# An antibody Fv against an SDR family oxidoreductase

The target is an SDR family oxidoreductase from Vagococcus fluvialis: MNVLIIGSTGFIGKEVVKQLADKDINLPLLVRNKEKAKHLQKFNKSKIQLITGDLTLPNLGLSFKDKEIALSCNSIIHCGGPMDITLTKEDAKTAFLNGAKHVADLAKVIHKKME

The starting heavy and light chains, each numbered sequentially, are: VH: QVQLPESGPRLVKPSETLSLTCSVSGESINSIIFSWTWIRQHPGKGLEWIGNIYYSGSTNYSPSLKTRLTISIDTSKNQFYLRLNSATAADTAVYYCARLNVYGGFQILVIGIKDVWGQGTTVTVSS VL: DIVMTQSPLSLPVTPGEPASISCRSSQSVGKIAGLSLLDWYLQKPGQSPQLLIYLALLRASGVPDRFSGSGSGTYFTLKISRVEAEDVGVYYCMQSSGGLYTFGQGTKVEIK

Folding the sequences together gives this model.
């Protein structure tokens, strides 16, 4: 079982990764910066894989190889809004909804491929 | 495999408390991405949502049942519970527990993880 | 208090023919990421319900591609492009706006 995690370095996302890490699940984590996210791999080094992307971009800004990893997932968990605490409530909600749109577009491709 | 067997008394007398247990096997009930849900189905009728509980103990209750309803969770036993006070014949139904995804309320979007339902247990409220 | 109204309540079908079930809400169903918080469940005879379509549009794992969902706002549709004998049962829409869940009354699909 392969589960793509988005927002894994945020407060909610870290808890999701921690809770799933000891299950028999492969966990590709979409991150902006692999070095800042490297500490998450300690929860399960063999199951946690970092892929580089940008939630604000179409196709999550994934390279061809990283997109293939994302498309291999059966499920997606998109956690939290933007990491910028200086945003207003409305701007933070808008940023989360915009990112969720790109996640939903990817999910439609994954569900068609699973069929 | 995740399974959610329901258990509890099949016969409840009017005015007494209807109590059910859902035992979760194959995964931890302590999950941020799921809600733990009770749903019932009256004889020959459709599905009715009762309420849910999150791993944190936070609950949502159907407005029609709220005054009589308690849903609780015990993460150490991997179980969650339904208590419906002051039972009447109108509470006769098949009761399901289910694991459903959390949407929106925690800024979490969960896609592609399927629901899990118990087999259902019939409770009759009769003298 | 969102009321979900399904139509028709009873749907006799001939295998191989298309079928359509509608679900109308008393107020606009909430959204996440542009997707409506509306799910479709199937309860086959003698079984527990199972998720068929979620977020109005997406098929659950293992659901055949003859099933499709559409709609937004207050009106949603489940379509079966070619009904098979195994598709009999009661179909329910369910909305989950605001953390309160409401089922439609159900649509019983049965073979003529």
């Amino acid at each position: 079982m392969n589960v793509l995690i988005i927002g894994s370095t945020g407060f909610i996302g870290k808890e999701v990764v921690k809770q799933l890490a000891d299950k028999d699940i492969n966990l590709p984590l979409l991150v902006r910066n692999k070095e800042k996210a490297k500490h998450l791999q300690k929860f399960n080094k063999s199951k946690i894989q970092l892929i580089t992307g940008d939630l604000t971009l179409p196709n999550l800004g994934l390279s061809f190889k990283d997109k293939e990893i994302a498309l291999s997932c059966n499920s997606i968990i998109h956690c939290g809004g933007p990491m910028d605490i200086t945003l207003t409530k409305e701007d933070a909600k808008t940023a989360f909804l915009n990112g969720a749109k790109h996640v939903a577009d990817l999910a439609k491709v994954i569900h068609k491929k699973m069929e | 495999q995740v399974q959610l067997p329901e258990s509890g008394p099949r016969l409840v007398k009017p005015s007494e408390t209807l109590s059910l247990t859902c035992s979760v096997s194959g995964e931890s009930i302590n999950s941020i991405i799921f809600s733990w849900t009770w749903i019932r189905q009256h004889p020959g009728k459709g599905l009715e949502w009762i309420g849910n509980i999150y791993y944190s103990g936070s609950t949502n209750y159907s407005p029609s049942l709220k005054t009589r309803l308690t849903i609780s969770i015990d993460t150490s036993k991997n179980q969650f519970y339904l208590r419906l006070n002051s039972a009447t014949a109108a509470d006769t139904a098949v009761y399901y527990c289910a694991r459903l995804n959390v949407y929106g309320g925690f800024q979490i979007l969960v896609i592609g993880i399927k629901d899990v339902w118990g087999q259902g247990t019939t409770v009759t409220v009769s003298s | 208090d969102i009321v979900m109204t399904q139509s028709p309540l009873s749907l006799p079908v001939t295998p191989g023919e298309p079928a359509s079930i509608s679900c109308r809400s008393s107020q606009s169903v909430g959204k996440i990421a542009g997707l409506s918080l509306l799910d479709w469940y199937l309860q086959k005879p003698g079984q527990s319900p199972q998720l068929l379509i979620y977020l109005a549009l997406l098929r659950a794992s293992g659901v055949p591609d003859r099933f499709s969902g559409s709609g937004s706002g207050t009106y949603f549709t489940l379509k079966i492009s070619r009904v098979e004998a195994e598709d009999v049962g009661v179909y329910y829409c369910m909305q989950s706006s605001g953390g309160l869940y409401t089922f439609g009354q159900g649509t019983k699909v049965e073979i003529k």

Nothing here was tested in an assay; all structures and effects on binding are model predictions.

## CDR-H3 along the target strand

Round 1 makes two heavy-chain substitutions, Y to F at position 55 and L to H at position 109. Y55 grazes target Q19, while L109 lies against target A100 and forms a backbone hydrogen bond with H78 in the target's strand. The pair is computed to be strongly unfavorable. The variant has no reliable pose, so its contacts are unknown, but a polar ring may suit the nonpolar surface at A100 poorly.

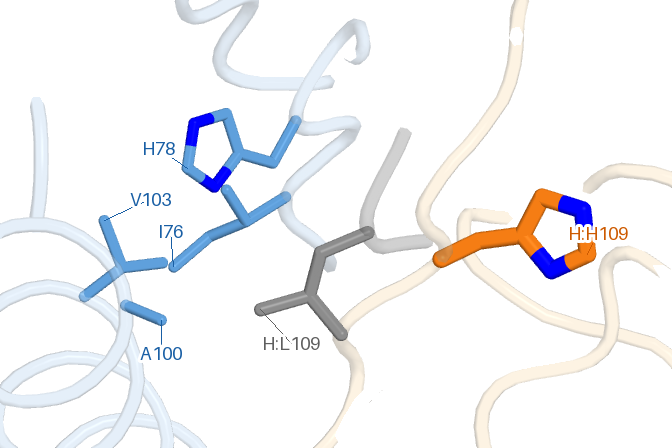
Heavy L to H at position 109 near target H78, A100 and V103, with the old side chain gray, the new one orange and target residues blue. Dashes in these pictures mark polar contacts in a single prediction; the description keeps to bonds found in a majority of the models.

Round 2 changes heavy I to V at position 108 and L to S at position 109. I108 rests on target I12, and L109 on A100. Predicted binding is greatly reduced. No dependable complex emerges, plausibly because shortening both side chains leaves hydrophobic surface uncovered.

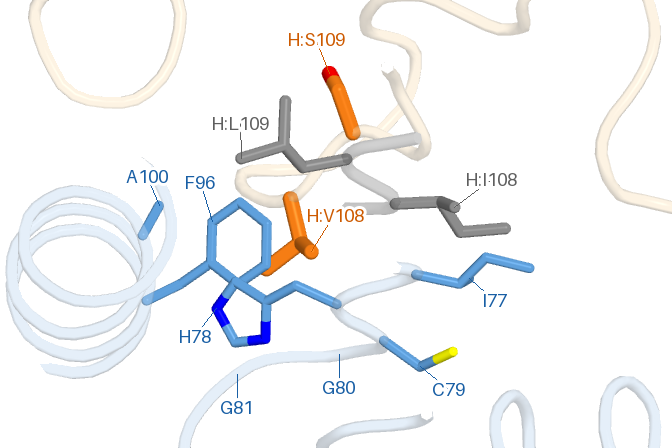
Heavy I to V at position 108 and L to S at position 109, near target I77, H78, C79 and A100.

In round 3, the heavy chain takes V to T at position 110 and G to P at position 112. V110 touches target I77, and the G112 backbone hydrogen-bonds to S75. The variant comes out far behind in the prediction, with an uncertain placement. Threonine puts a hydroxyl beside a hydrophobic residue and proline restricts the backbone; either could disturb pairing with the strand.

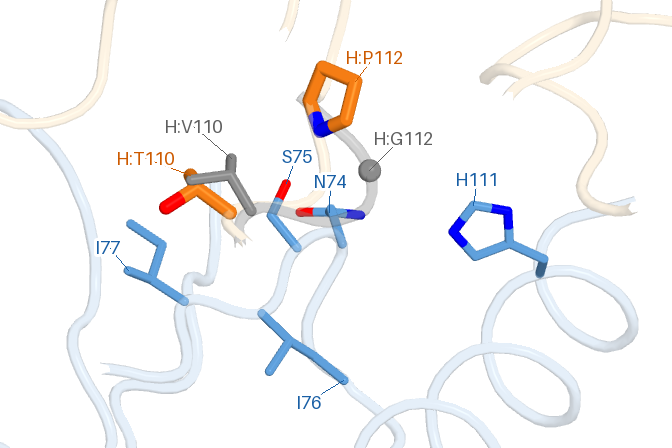
Heavy V to T at position 110 and G to P at position 112, beside target S75, I76 and I77.

Round 4 combines heavy L to N at position 109, the residue on target A100, with light L to V at position 57, which brushes K108. This is predicted to weaken binding sharply, and the pose is unresolved. Polar replacements for L109 have now accompanied large losses with different partner substitutions, suggesting that the site needs a hydrophobic side chain.

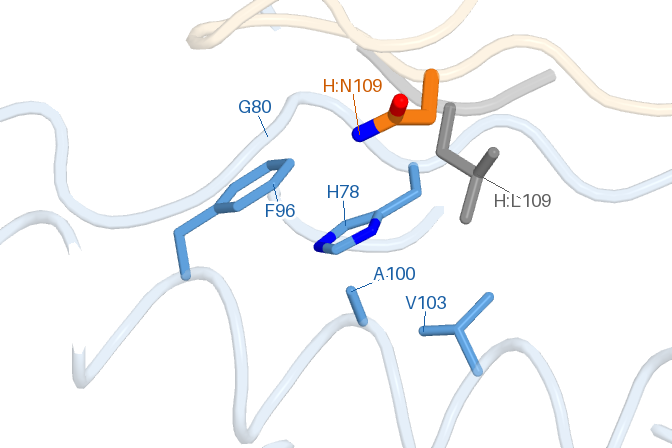
Heavy L to N at position 109 among target H78, F96, A100 and V103.

## CDR-H1 and the start of the strand

Round 5 pairs heavy I to Y at position 33 with heavy Y to F at position 55. I33 bridges target V16 and I77, whereas Y55 only skims Q19. The combination is computed to be unfavorable. There is no trustworthy pose to inspect, though tyrosine may be too bulky or polar for the space between helix and strand.

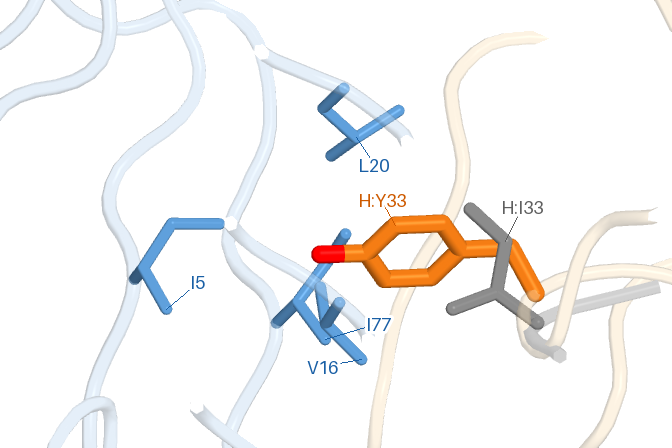
Heavy I to Y at position 33 near target V16, L20 and I77.

Round 6 brings heavy S to T at position 31, heavy I to R at position 111 and light Y to F at position 54. S31 grazes target Q19, I111 pairs its backbone with I76 and contacts A107, and light Y54 hydrogen-bonds to H111. Together they are predicted to impair binding severely, leaving the complex ill-defined. A charge against A107 is a likely cost, and losing the tyrosine hydroxyl may add to it.

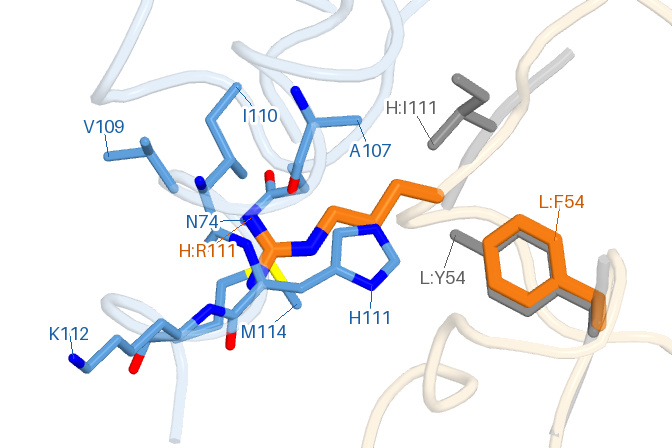
Heavy I to R at position 111 and light Y to F at position 54, near target N74, A107 and H111.

Round 7 substitutes heavy I to T at position 32, heavy G to P at position 112 and light Y to H at position 54. Heavy I32 covers target V16 and Q19 and hydrogen-bonds to Q19 through its backbone; G112 bonds to S75, and light Y54 to H111. Predicted binding is reduced. With no firm pose, lost helix coverage cannot be separated from the other possible costs.

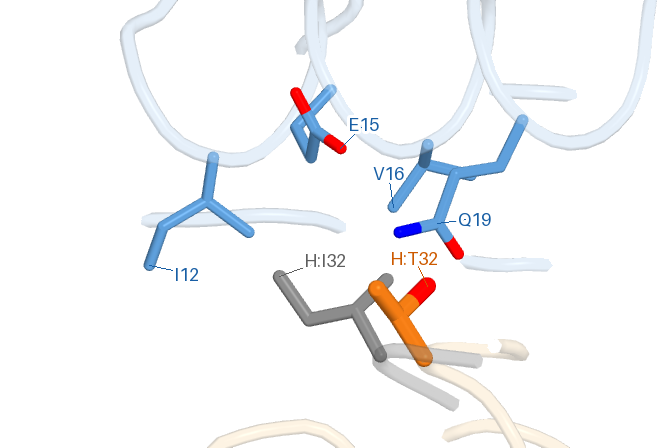
Heavy I to T at position 32 beside target I12, E15, V16 and Q19.

Round 8 tries heavy S to F at position 28, which just reaches target K23, and heavy G to S at position 112, whose backbone bonds to S75. The variant comes out behind in the prediction, again without a convincing pose. Position 112 may need glycine's small size or flexibility, though it is never changed alone. The starting design remains the baseline.

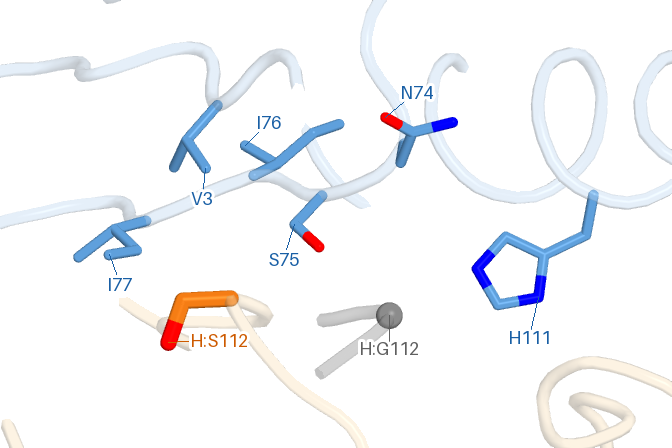
Heavy G to S at position 112 near target N74, S75 and I76.

## The helices flanking the strand

Round 9 changes heavy S to M at position 31 and heavy F to W at position 106. The old residues make only glancing contact, with target Q19 and I12 respectively. The pair is predicted to strengthen binding greatly and becomes the baseline. M31 now lies against Q19 and L20, and W106 against K93. Both larger side chains probably bury more surface, with the indole able to cover the hydrocarbon part of the lysine.

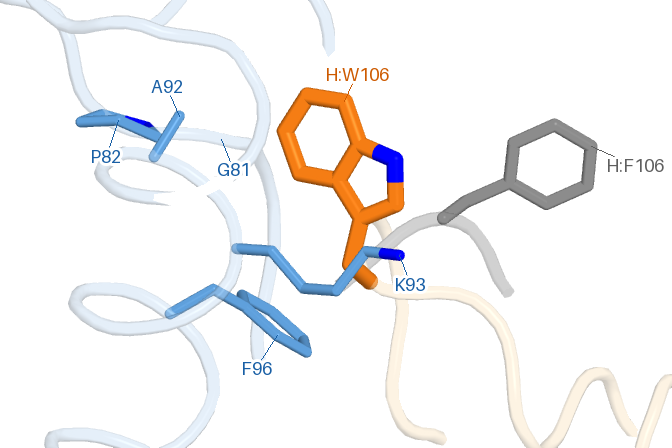
Heavy F to W at position 106 near target G81, A92, K93 and F96.

Round 10 makes heavy L to M at position 109, light L to S at position 58 and light R to S at position 59. In this baseline, L109 pairs its backbone with target H78, L58 rests on H111, and R59 grazes H111. The set is computed to be unfavorable. M109 keeps the backbone bond and contacts H78, A100 and V103, but S58 loses steady contact and S59 only skims H111. The cost may therefore lie in the shortened light-chain residues.

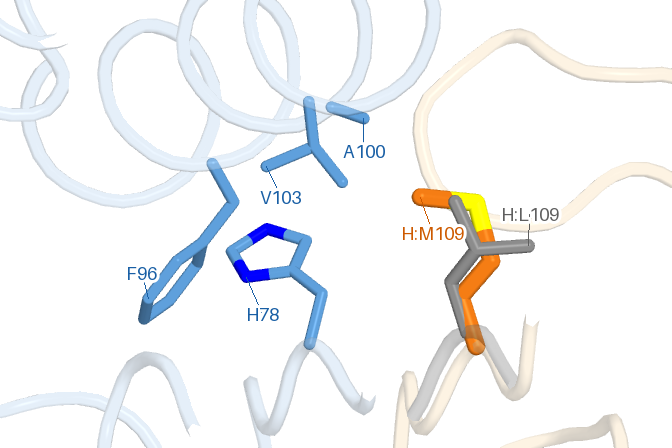
Heavy L to M at position 109 among target H78, F96, A100 and V103.

Round 11 joins heavy I to S at position 108 with light L to R at position 35. The old side chains touch target I12 and A104, respectively. Predicted binding is much reduced, and the Fv has no clear placement. Both substitutions put polar groups at nonpolar contacts, where burying them would probably be costly.

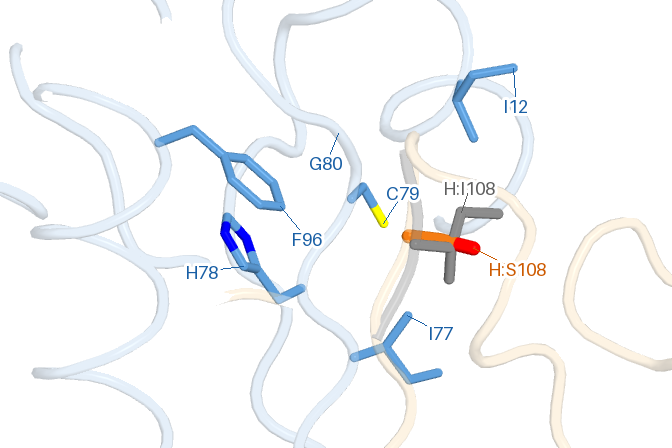
Heavy I to S at position 108 near target I12, I77 and C79.

In round 12, the heavy chain takes Y to L at position 54, I to F at position 108 and V to I at position 110. Heavy Y54 has no stable target contact, I108 touches I12, and V110 touches I77. Predicted binding is improved, and all three carry forward.

F108 reaches I12, V16, I77 and C79, while L54 stays out of contact and I110 only brushes I76 and I77. Nearby, heavy L109 gains contact with H78 and V103, and heavy I111 with I76. The ring filling the space between helix and strand is the likeliest explanation, although no variant isolates it.

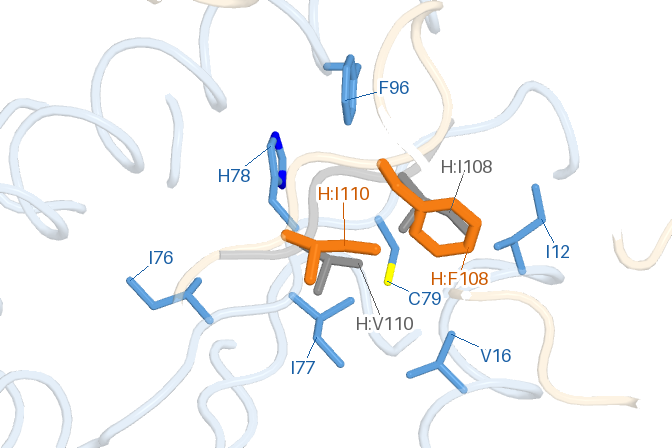
Heavy I to F at position 108 and V to I at position 110, near target I12, V16, I76, I77 and C79.

## The light-chain loops and the interface rim

Round 13 changes heavy Y to R at position 103 and light G to A at position 30. Neither old residue touches the target consistently. The variant comes out ahead in the prediction and becomes the baseline. The new residues make no steady contact either, and heavy I113 loses its contact with target S75, so the contacts do not explain the gain.

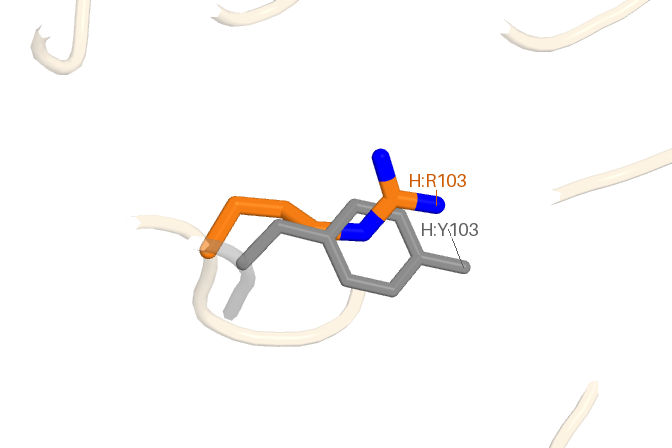
Heavy Y to R at position 103, with no target residue close enough to be drawn.

Round 14 makes heavy I to V at position 110, light A to M at position 33 and light L to I at position 35. I110 grazes target I76 and I77, A33 sits against A100 and K101, and L35 against A104. These are predicted to impair binding substantially.

V110 grazes the same residues, M33 contacts H78, F96 and A100, and I35 loses its hold on the target. Heavy Q107 and I113 gain contacts, but heavy W106 loses A92 and K93, and heavy M31 loses Q19. The longer light-chain methionine may shift the Fv, trading away more useful contacts.

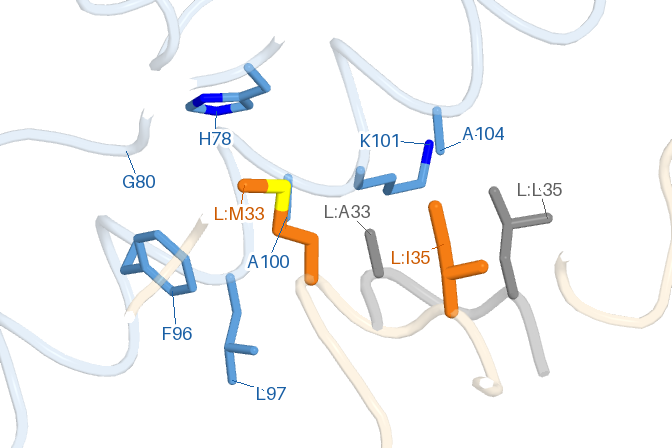
Light A to M at position 33 and L to I at position 35, near target F96, A100, K101 and A104.

Round 15 pairs heavy N to S at position 30 with light L to F at position 58. The N30 backbone hydrogen-bonds to target Q19, and L58 rests on H111. The pair is computed to be favorable and joins the baseline. S30 keeps the bond, while F58 spreads across A107, K108 and H111, though light R59 no longer lies against H111. Broader coverage of the helix by the ring is the probable source of the gain.

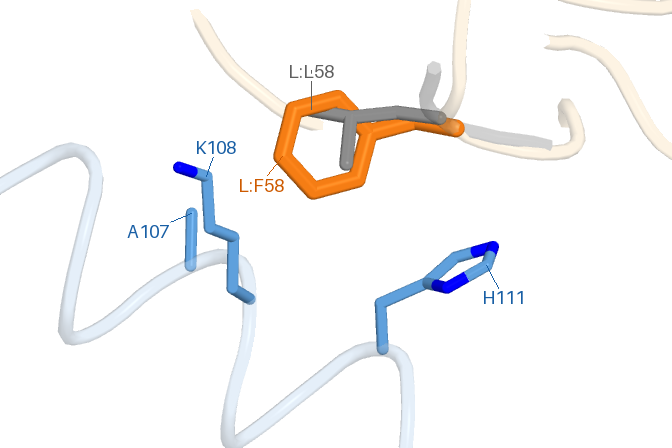
Light L to F at position 58 beside target A107, K108 and H111.

Round 16 tries heavy S to T at position 30 and light L to S at position 57. S30 bonds to target Q19 through its backbone, and L57 skims H111. Predicted binding is essentially unchanged, and the baseline stays. Both contacts persist, suggesting that neither depends much on the side chain.

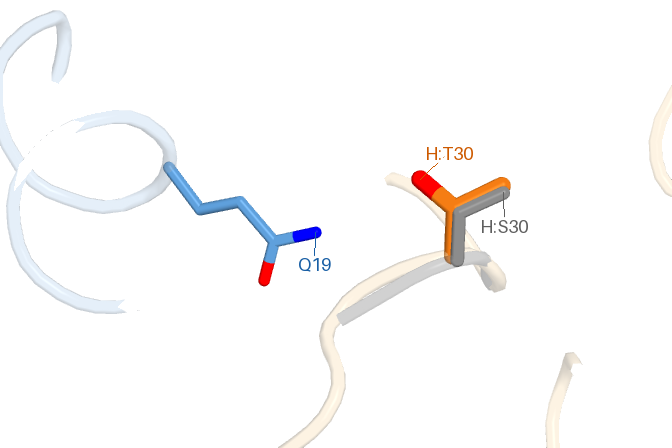
Heavy S to T at position 30 beside target Q19.

Round 17 changes heavy S to G at position 30 and heavy Q to R at position 107. Their backbones hydrogen-bond to target Q19 and G80, respectively. The variant comes out about level in the prediction and is not kept. Both bonds survive, as expected of main-chain interactions, and R107 adds a contact with I12 that brings no evident benefit.

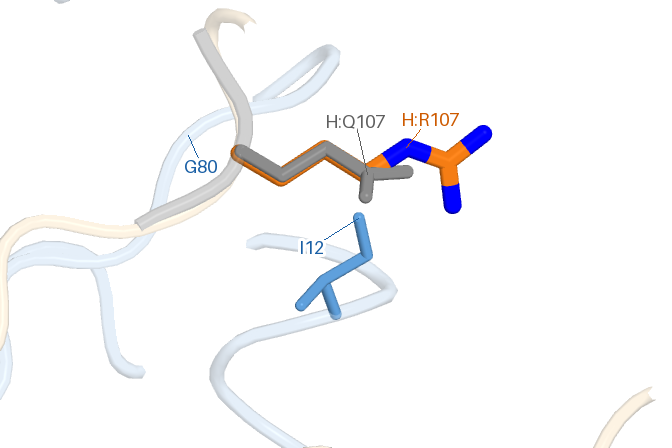
Heavy Q to R at position 107 near target I12 and G80.

## The whole interface

The best design is the baseline from round 15, which comes out far ahead of the start in the prediction and has a confidently modelled interface. It retains the substitutions of rounds 9, 12, 13 and 15.

Its sequences are: VH: QVQLPESGPRLVKPSETLSLTCSVSGESISMIIFSWTWIRQHPGKGLEWIGNILYSGSTNYSPSLKTRLTISIDTSKNQFYLRLNSATAADTAVYYCARLNVRGGWQFLIIGIKDVWGQGTTVTVSS VL: DIVMTQSPLSLPVTPGEPASISCRSSQSVAKIAGLSLLDWYLQKPGQSPQLLIYLALFRASGVPDRFSGSGSGTYFTLKISRVEAEDVGVYYCMQSSGGLYTFGQGTKVEIK

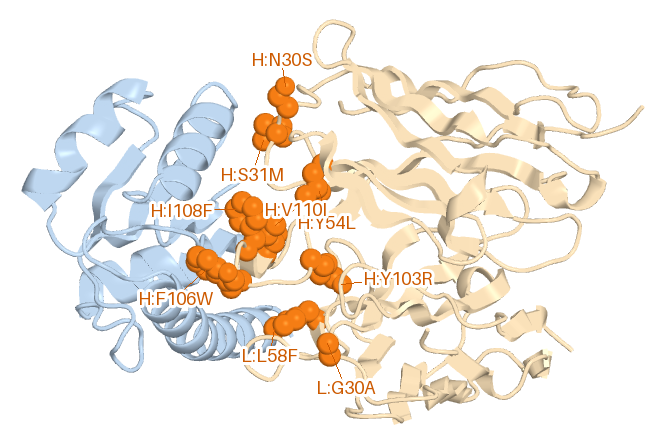
The final complex, with the target pale blue, the binder pale orange and side chains that differ from the start shown as orange spheres.

The predictions favor a CDR-H3 that runs along the target strand, with the backbones of heavy Q107, L109, I111 and G112 bonding to target G80, H78, I76 and S75. Around this pairing they favor hydrophobic heavy-chain side chains: tryptophan at 106 near A92, K93 and F96, phenylalanine at 108 between I12 and I77, leucine at 109 on A100 and V103, and isoleucine at 111 on A107.

On the helix bearing V16 and Q19, the favored residues are heavy M31, I32 and I33. On the other helix they are a small light A33 at A100, light L35 at A104 and an aromatic light F58 over A107, K108 and H111, with light R59 forming a salt bridge to E115. Heavy positions 30 and 107 and light position 57 appear tolerant.

Since substitutions always come in groups, individual preferences remain inferences. The predictions argue against polar or charged residues at heavy 108 through 111 and light 35, against replacing heavy G112, and against extra bulk at position 33 of either chain.